Mutating a minibinder against desulfoferrodoxin

The target is desulfoferrodoxin: MANQFEIYKCELCGNVIEVLFAGSGGPLSCCGQPMKLMADKAIDGAKEKHVPVIEANGAGCKVKVGSAPHVMEETHWIEWIEIATADGKRYKKFLKPGDAPEADFCIPVDKVVSAREYCNLHGLWKA

The starting minibinder, which serves as the first template: REEVRVKIENFKPGDRRALSILFRDRKTREPVEAEVEVDEDGRGRVEKREGDARVIARLDKDGNLPIRVIRN

Co-folded model of the target and the binder:
Amino acid sequence: MANQFEIYKCELCGNVIEVLFAGSGGPLSCCGQPMKLMADKAIDGAKEKHVPVIEANGAGCKVKVGSAPHVMEETHWIEWIEIATADGKRYKKFLKPGDAPEADFCIPVDKVVSAREYCNLHGLWKA
Amino acid sequence: REEVRVKIENFKPGDRRALSILFRDRKTREPVEAEVEVDEDGRGRVEKREGDARVIARLDKDGNLPIRVIRN
Repeated sequence: MANQFEIYKCELCGNVIEVLFAGSGGPLSCCGQPMKLMADKAIDGAKEKHVPVIEANGAGCKVKVGSAPHVMEETHWIEWIEIATADGKRYKKFLKPGDAPEADFCIPVDKVVSAREYCNLHGLWKA
Repeated sequence: REEVRVKIENFKPGDRRALSILFRDRKTREPVEAEVEVDEDGRGRVEKREGDARVIARLDKDGNLPIRVIRN
């Protein structure tokens, strides 16, 4: 059962789906098998810090992943950072290996209601 | 031609669903994002330009959603 804004991943091909409107249909499959729900996590463990940190940046904001910089390697990196705003809009910035694990948005911090980031190995994290 | 083969299980006419599908181009490794809405007649179709690429998706009556990327 897929819910709005849930992230699903195919563990065979690596493709990712975000549910925009859940409908009444059944679960999602890809490559002949069920897609994996990437449940969002809000609490960091001891090793890597994933929970996004939202900071003011001039008139806008900067989102860092996380309280200490996450690795950005060819096999292990933050694929994107996104924010949701009070007016219901969502903004996403894609990252590549070698980028700093952060993104700037032209949105004031006080308009941001949440942030998410997706790590290719460790999944979805929310603040 | 790239193809993503998603299936909505137990799809029935009258179901409504919208998905944002993110995949990486196998050659460029660039992310490609497509939004697909399904109407109550089971017709879901999107054509979207993403840089130099067109993303075409078409939901069939059995819930299969093949997605193709066409580049110039």

All structures and binding outcomes here come from computation, not from experiment.

With the template as the baseline, Lys7His plus Ser20Tyr lowers predicted affinity for the target. Binder Lys7, in the first strand, shares a backbone hydrogen bond with target Ser29. Binder Ser20, in the second, pairs likewise with target Glu18 and rests against target Leu20. The mutant cannot be placed reliably on the target, so its contacts offer no explanation.

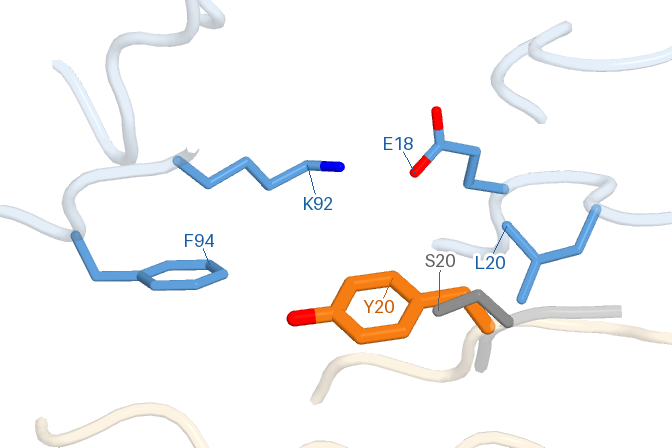
Ser20Tyr near target Glu18, Leu20, Lys92 and Phe94, with the old side chain gray, the new one orange and target residues blue. Throughout, dashed lines are the polar contacts of just the one model drawn; the description keeps to bonds found in a majority of the models.

There is reason to expect that Val4Met with Val6Leu makes binding stronger. These first-strand valines touch target Asn15 and Ile17, respectively. Binder Met4 reaches target Asn15, Ile17 and Cys30, while binder Leu6 touches the latter two. Longer nonpolar side chains probably cover this patch more fully, though their contributions cannot be separated. This mutant becomes the template.

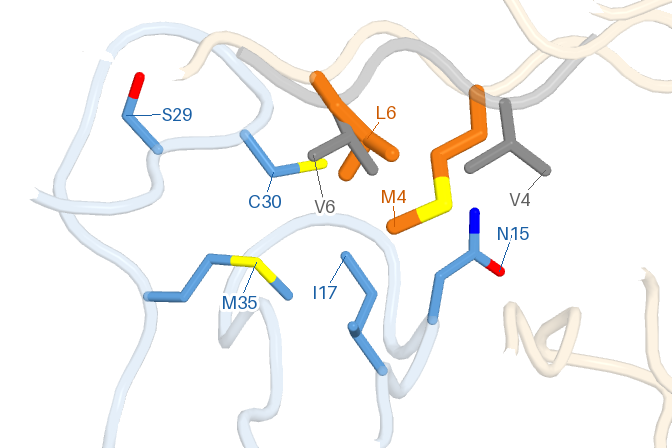
Val4Met and Val6Leu with target Asn15, Ile17, Ser29, Cys30 and Met35.

Asp15Leu with Leu19Phe yields a binder predicted to grip the target less firmly than the template does. Both sit in the second strand. Leucine at 15 still touches target Ser24 but cannot make aspartate's hydrogen bond to it. Phenylalanine at 19 keeps contact with target Ile17 and loses target Val19. Either loss could matter, and neither mutation is kept.

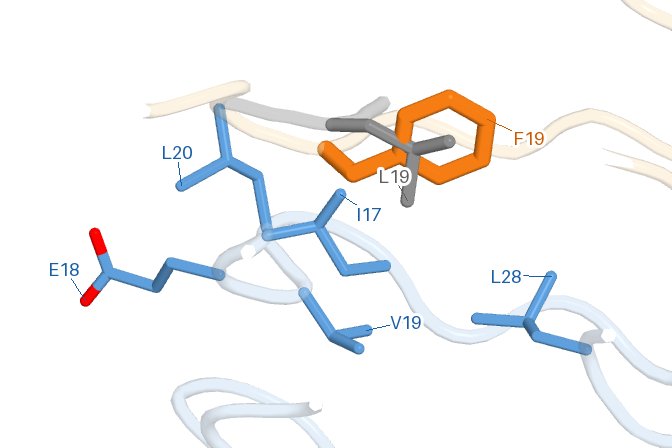
Leu19Phe among target Ile17, Val19 and Leu28.

Relative to the template, Glu9Leu sharply lowers predicted affinity. Binder Glu9 lies in the loop after the first strand and forms backbone hydrogen bonds with target Gly26 and Pro27. Leucine could in principle make the same bonds, but the mutant has no dependable modelled position on the target, leaving the cause unclear.

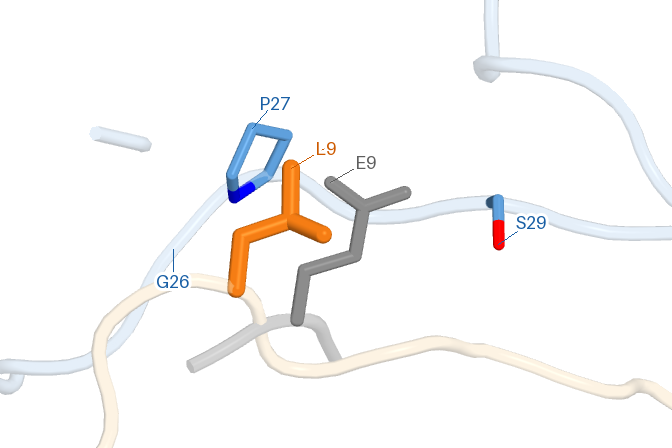
Glu9Leu laid onto the template's pose, beside target Gly26, Pro27 and Ser29.

Phe11Tyr together with Arg17Gly is expected to make binding weaker. Binder Phe11, in a loop, only grazes target Ser24, and tyrosine finds no lasting contact. Binder Arg17, in the second strand, hydrogen bonds to the backbone of target Ser24, Gly25 and Gly26, whereas glycine merely brushes target Phe21 and Gly23. Arginine suits a loop's exposed carbonyl groups, so its removal is the likelier cause.

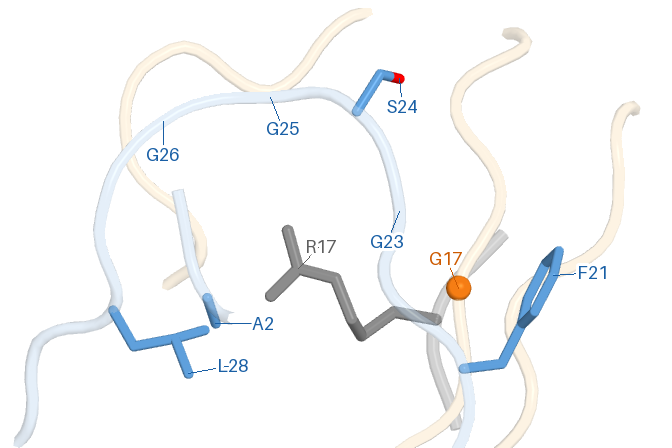
Arg17Gly with target Phe21 and the loop from Gly23 to Gly26.

Asp15Asn yields a binder predicted to hold the target about as firmly as the template. Asparagine preserves the hydrogen bond from the second strand to target Ser24, although it packs less closely. This suggests that the negative charge is dispensable here. The template keeps Asp15.

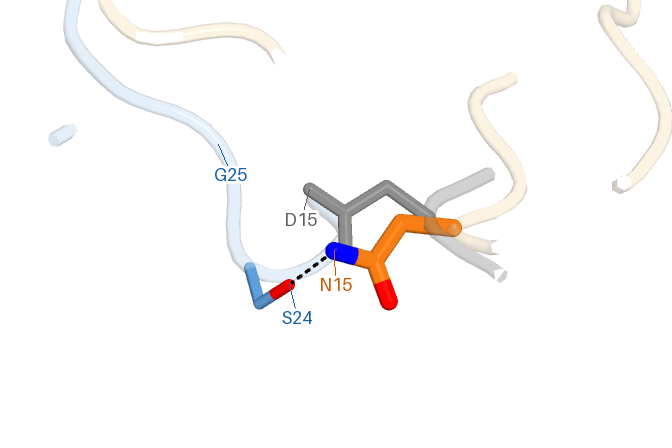
Asp15Asn beside target Ser24 and Gly25.

Against the same baseline, Pro31Ser lowers computed affinity. Binder Pro31, in the loop before the third strand, lies against target Phe94, while serine makes no consistent contact with the target. Proline's ring offers a nonpolar surface to an aromatic side chain, and the small, polar serine probably cannot replace it.

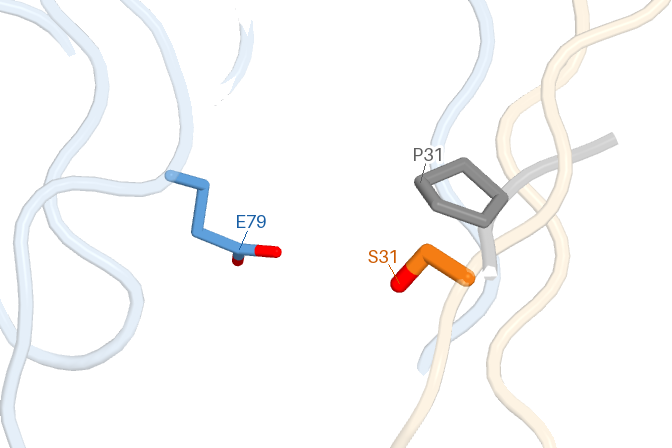
Pro31Ser with target Glu79, the old binder laid onto the new pose.

There is reason to expect stronger binding from Phe11Met with Ala18Val. Loop position 11 stays peripheral, trading a faint contact with target Ser24 for one with Gly25. In the second strand, binder Val18 touches target Leu20 and Phe21 as alanine does, but forms backbone hydrogen bonds with both, where alanine pairs with Leu20 alone. Valine's branched side chain favors strand geometry and may steady this pairing. Both mutations enter the template.

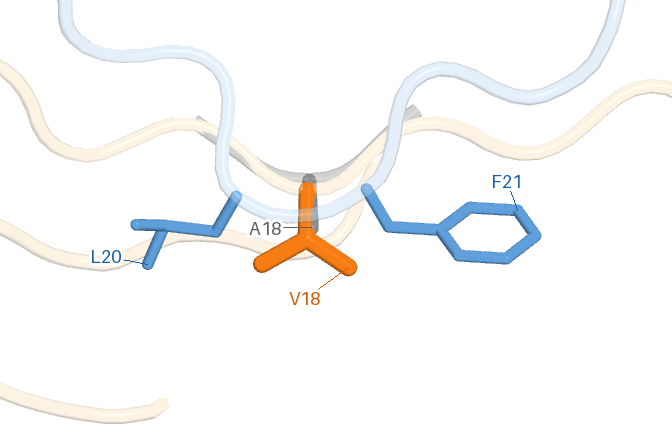
Ala18Val against target Leu20 and Phe21.

Met4Lys with Met11Ser gives a binder predicted to grip far less firmly than this new template. Binder Met4 nestles against target Asn15 and Cys30, but lysine only skims target Cys13 and Asn15. Position 11 has little contact before or after. Lost packing at position 4 is a plausible cause, since lysine has the length of methionine but ends in a charge.

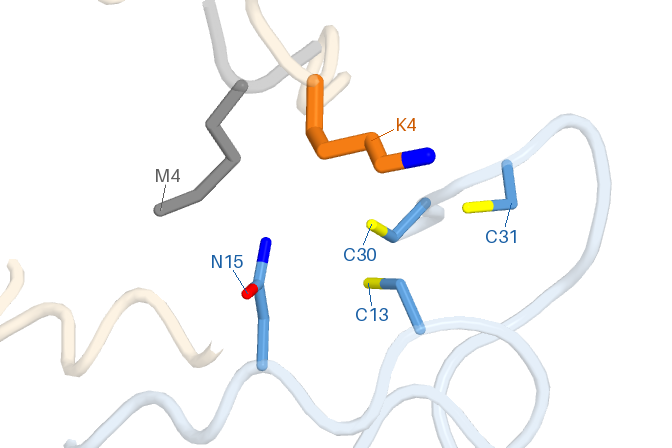
Met4Lys near target Cys13, Asn15, Cys30 and Cys31.

With the template as the baseline, Arg5Ala plus Arg16Met greatly lowers predicted affinity. In the first strand, either residue at 5 makes only glancing contact with target Ser29, Cys30 and Cys31. In the second, binder Arg16 leans on target Phe21, and methionine gives up that contact. Arginine's flat, charged end can suit an aromatic ring, but binder Arg26 also loses contacts, so the cost cannot be traced to one site.

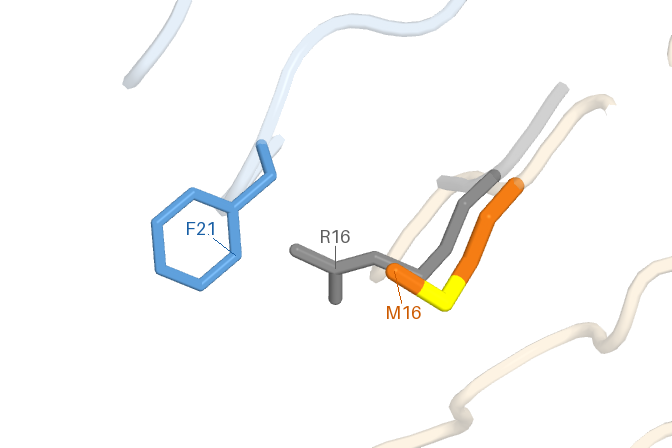
Arg16Met beside target Phe21.

Arg16Leu with Arg26His is expected to weaken binding. Leucine at 16 retains the contact with target Phe21. In the binder's loop after the second strand, Arg26 forms a salt bridge with target Glu79, hydrogen bonds to the backbone of target Gly14 and touches target Val16. Histidine, shorter and mostly uncharged, sustains none of this, which points toward position 26.

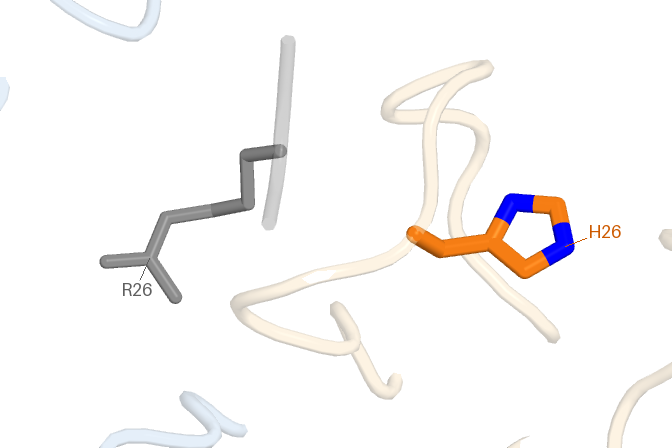
Arg26His, the old binder laid onto the new pose, with no target residue near enough to draw.

Asp15Leu with Lys27Gln yields a binder whose predicted grip is far weaker than the template's. Binder Asp15 hydrogen bonds to target Ser24. The binder's loop residue Lys27 makes a salt bridge to target Glu74, bonds to its backbone and lies along target Trp77 and Pro97. The mutations remove a hydrogen-bonding group and a complementary charge, but the mutant's placement is too uncertain to show what takes their place.

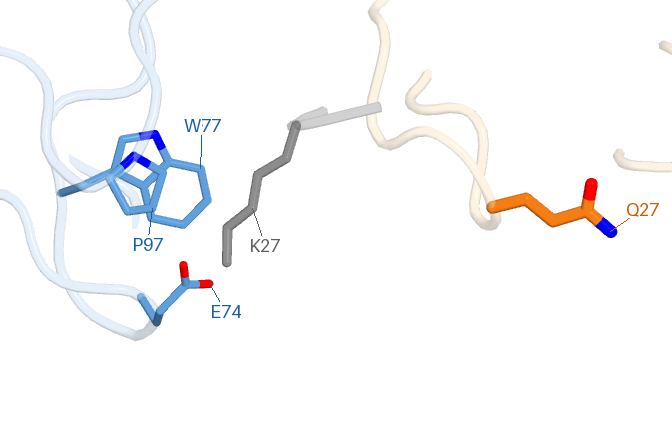
Lys27Gln laid onto the template's pose, near target Glu74, Trp77 and Pro97.

Compared with the template, Val18Ala lowers modelled affinity. Alanine still touches target Leu20 and Phe21, but the backbone hydrogen bond to Phe21 disappears, as does the bond from binder Arg17 to target Ala22. Because binder Met11 stays in place, this reversal isolates position 18 and shows that valine contributes on its own.

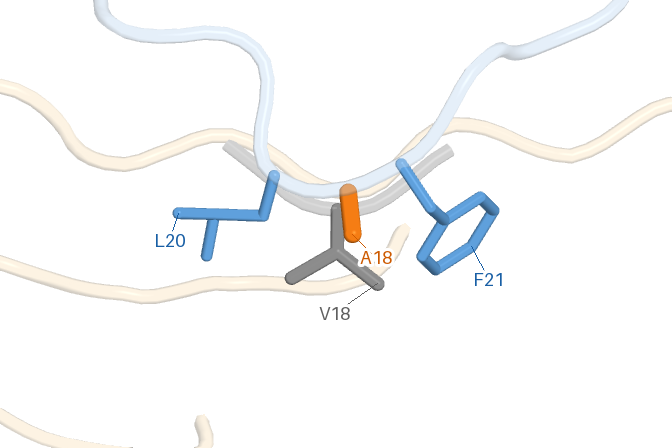
Val18Ala beside target Leu20 and Phe21.

There is reason to expect that Arg5Ala with Leu19Met makes binding much weaker. Position 5 again has only light contacts. Binder Leu19 sits against target Ile17 and Val19, whereas the more flexible methionine makes only fleeting contact with that strand. Leucine's shape may fit better, though Arg5Ala also appears in an earlier large loss and could share the cost.

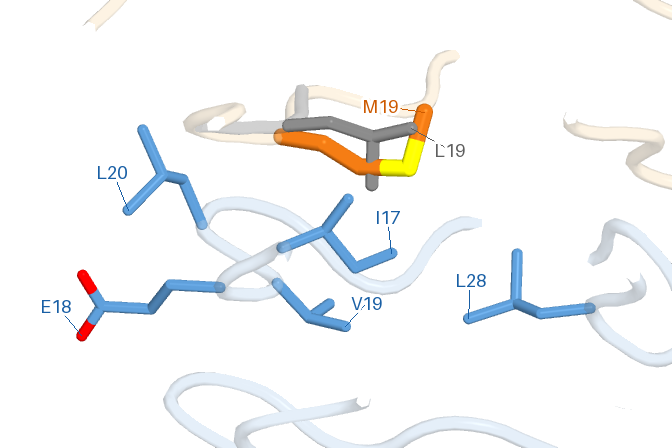
Leu19Met among target Ile17, Glu18, Val19, Leu20 and Leu28.

Met4Ala with Lys27Asp produces a binder predicted to hold on far less firmly than the template. Alanine at 4 loses target Cys30 and scarcely reaches target Asn15. Aspartate at 27 gives up lysine's contacts with target Glu74, Trp77 and Pro97, and its negative charge may be repelled by Glu74. Both changes plausibly contribute.

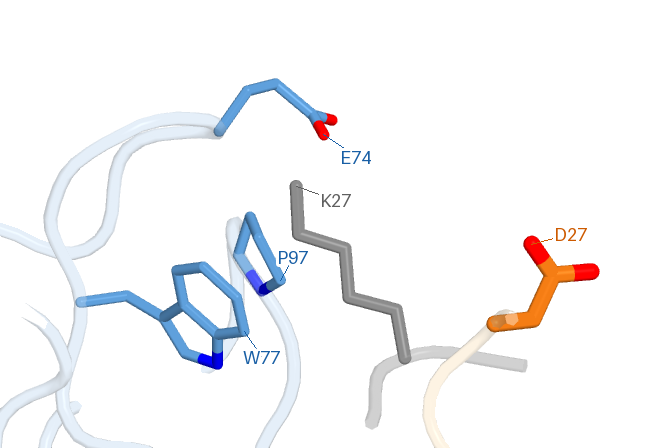
Lys27Asp with target Glu74, Trp77 and Pro97.

Set against the template, Val18Leu plus Leu22Val steeply lowers predicted affinity. Both second-strand positions keep their backbone hydrogen bonds. However, binder Leu18 no longer packs against target Phe21, and binder Val22 keeps target Phe94 but loses its packing against target Val16. Side-chain shape seems to matter even when nonpolar character and strand pairing are preserved.

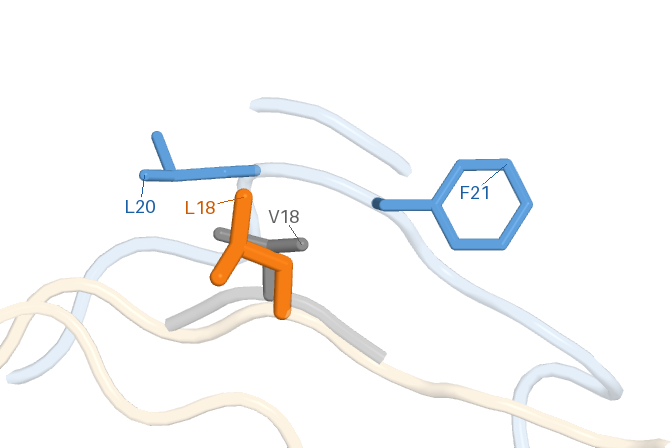
Val18Leu next to target Leu20 and Phe21.

Lys7Tyr is expected to make binding much weaker. Tyrosine keeps the first strand's backbone hydrogen bond with target Ser29 and even adds packing against it. These contacts do not explain the result, a reminder that an extra contact need not improve a design.

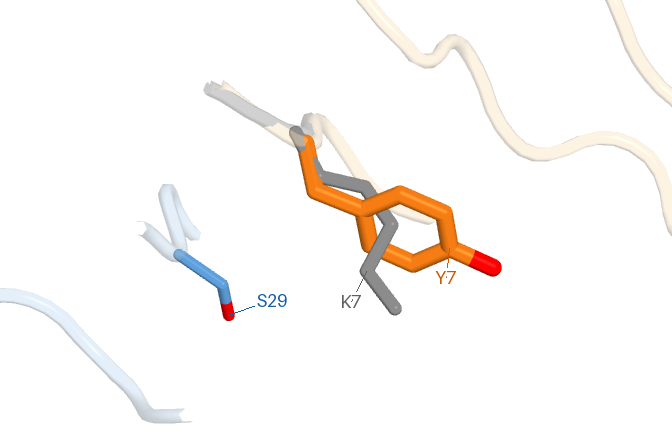
Lys7Tyr beside target Ser29.

Met4Lys with Val18Lys yields a binder with a far looser predicted grip than the template. Lysine at 4 again loses the close fit against target Asn15 and Cys30. Lysine at 18 preserves the bonds and packing with target Leu20 and Phe21, although a charge beside these nonpolar residues may carry its own cost.

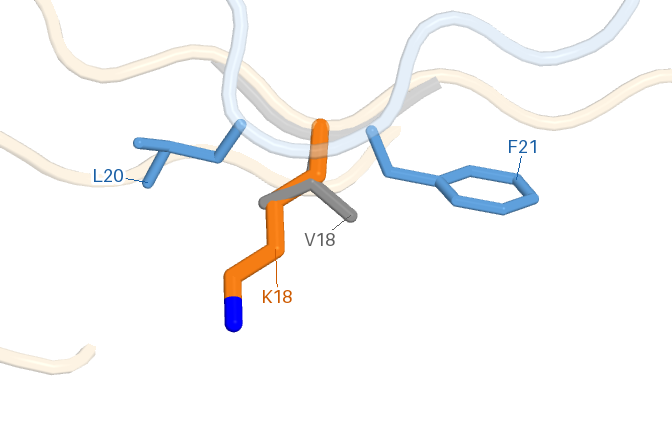
Val18Lys against target Leu20 and Phe21.

With the template as the baseline, Thr28Phe raises predicted affinity. Binder Thr28, in the loop after the second strand, has no persistent partner on the target. Phenylalanine reaches target Trp77, Lys96 and Pro97, whose rings and hydrocarbon chain suit an aromatic side chain. This new packing probably accounts for the gain, though contacts also shift elsewhere. The mutation is kept.

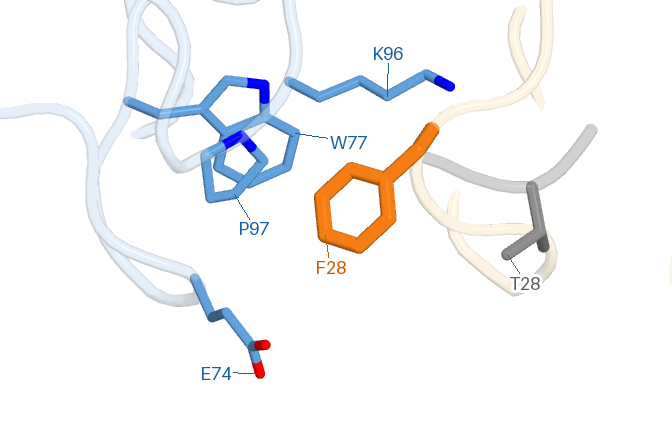
Thr28Phe with target Glu74, Trp77, Lys96 and Pro97.

The best design carries Val4Met, Val6Leu, Phe11Met, Ala18Val and Thr28Phe. Its interface is modelled with confidence, and it is predicted to bind far better than the starting minibinder.

Its sequence: REEMRLKIENMKPGDRRVLSILFRDRKFREPVEAEVEVDEDGRGRVEKREGDARVIARLDKDGNLPIRVIRN

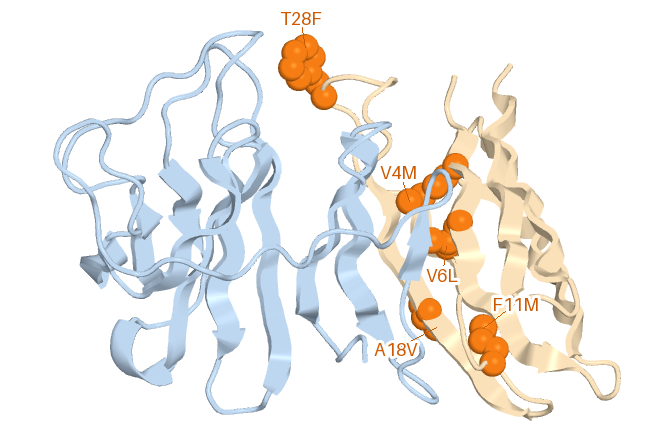
The whole final complex, with the target pale blue, the binder pale orange and side chains that differ from the start as orange spheres.

For this target, the predictions favor a binder that pairs backbone to backbone with two stretches of its surface. Binder positions 5, 7 and 9 pair with target Cys31, Ser29 and Pro27, while positions 18, 20 and 22 follow the target strand from Val16 to Phe21. Well-fitted nonpolar side chains accompany this pairing: methionine at 4 and leucine at 6, introduced together, near target Ile17; valine at 18 against target Leu20 and Phe21; and probably leucine at 19 and 22. In the binder's following loop, the predictions favor phenylalanine at 28 against target Trp77, Lys96 and Pro97, and proline at 31 against target Phe94.

Polar side chains appear to suit the edges. Aspartate or asparagine at 15 can bond to target Ser24, and arginine at 17 to the backbone of the same loop. Positive residues at 24, 26 and 27 can complement target Glu74 and Glu79, although the evidence for 26 and 27 comes from double mutants, and of the three only binder Arg24 has a salt bridge in the final model.

Single mutations argue against tyrosine in place of binder Lys7, leucine in place of binder Glu9, alanine at 18 and serine at 31. Less directly, the paired mutations disfavor a charged or very small residue at 4, leucine at 15, and removal of the positive side chains at 5, 16, 17, 26 and 27.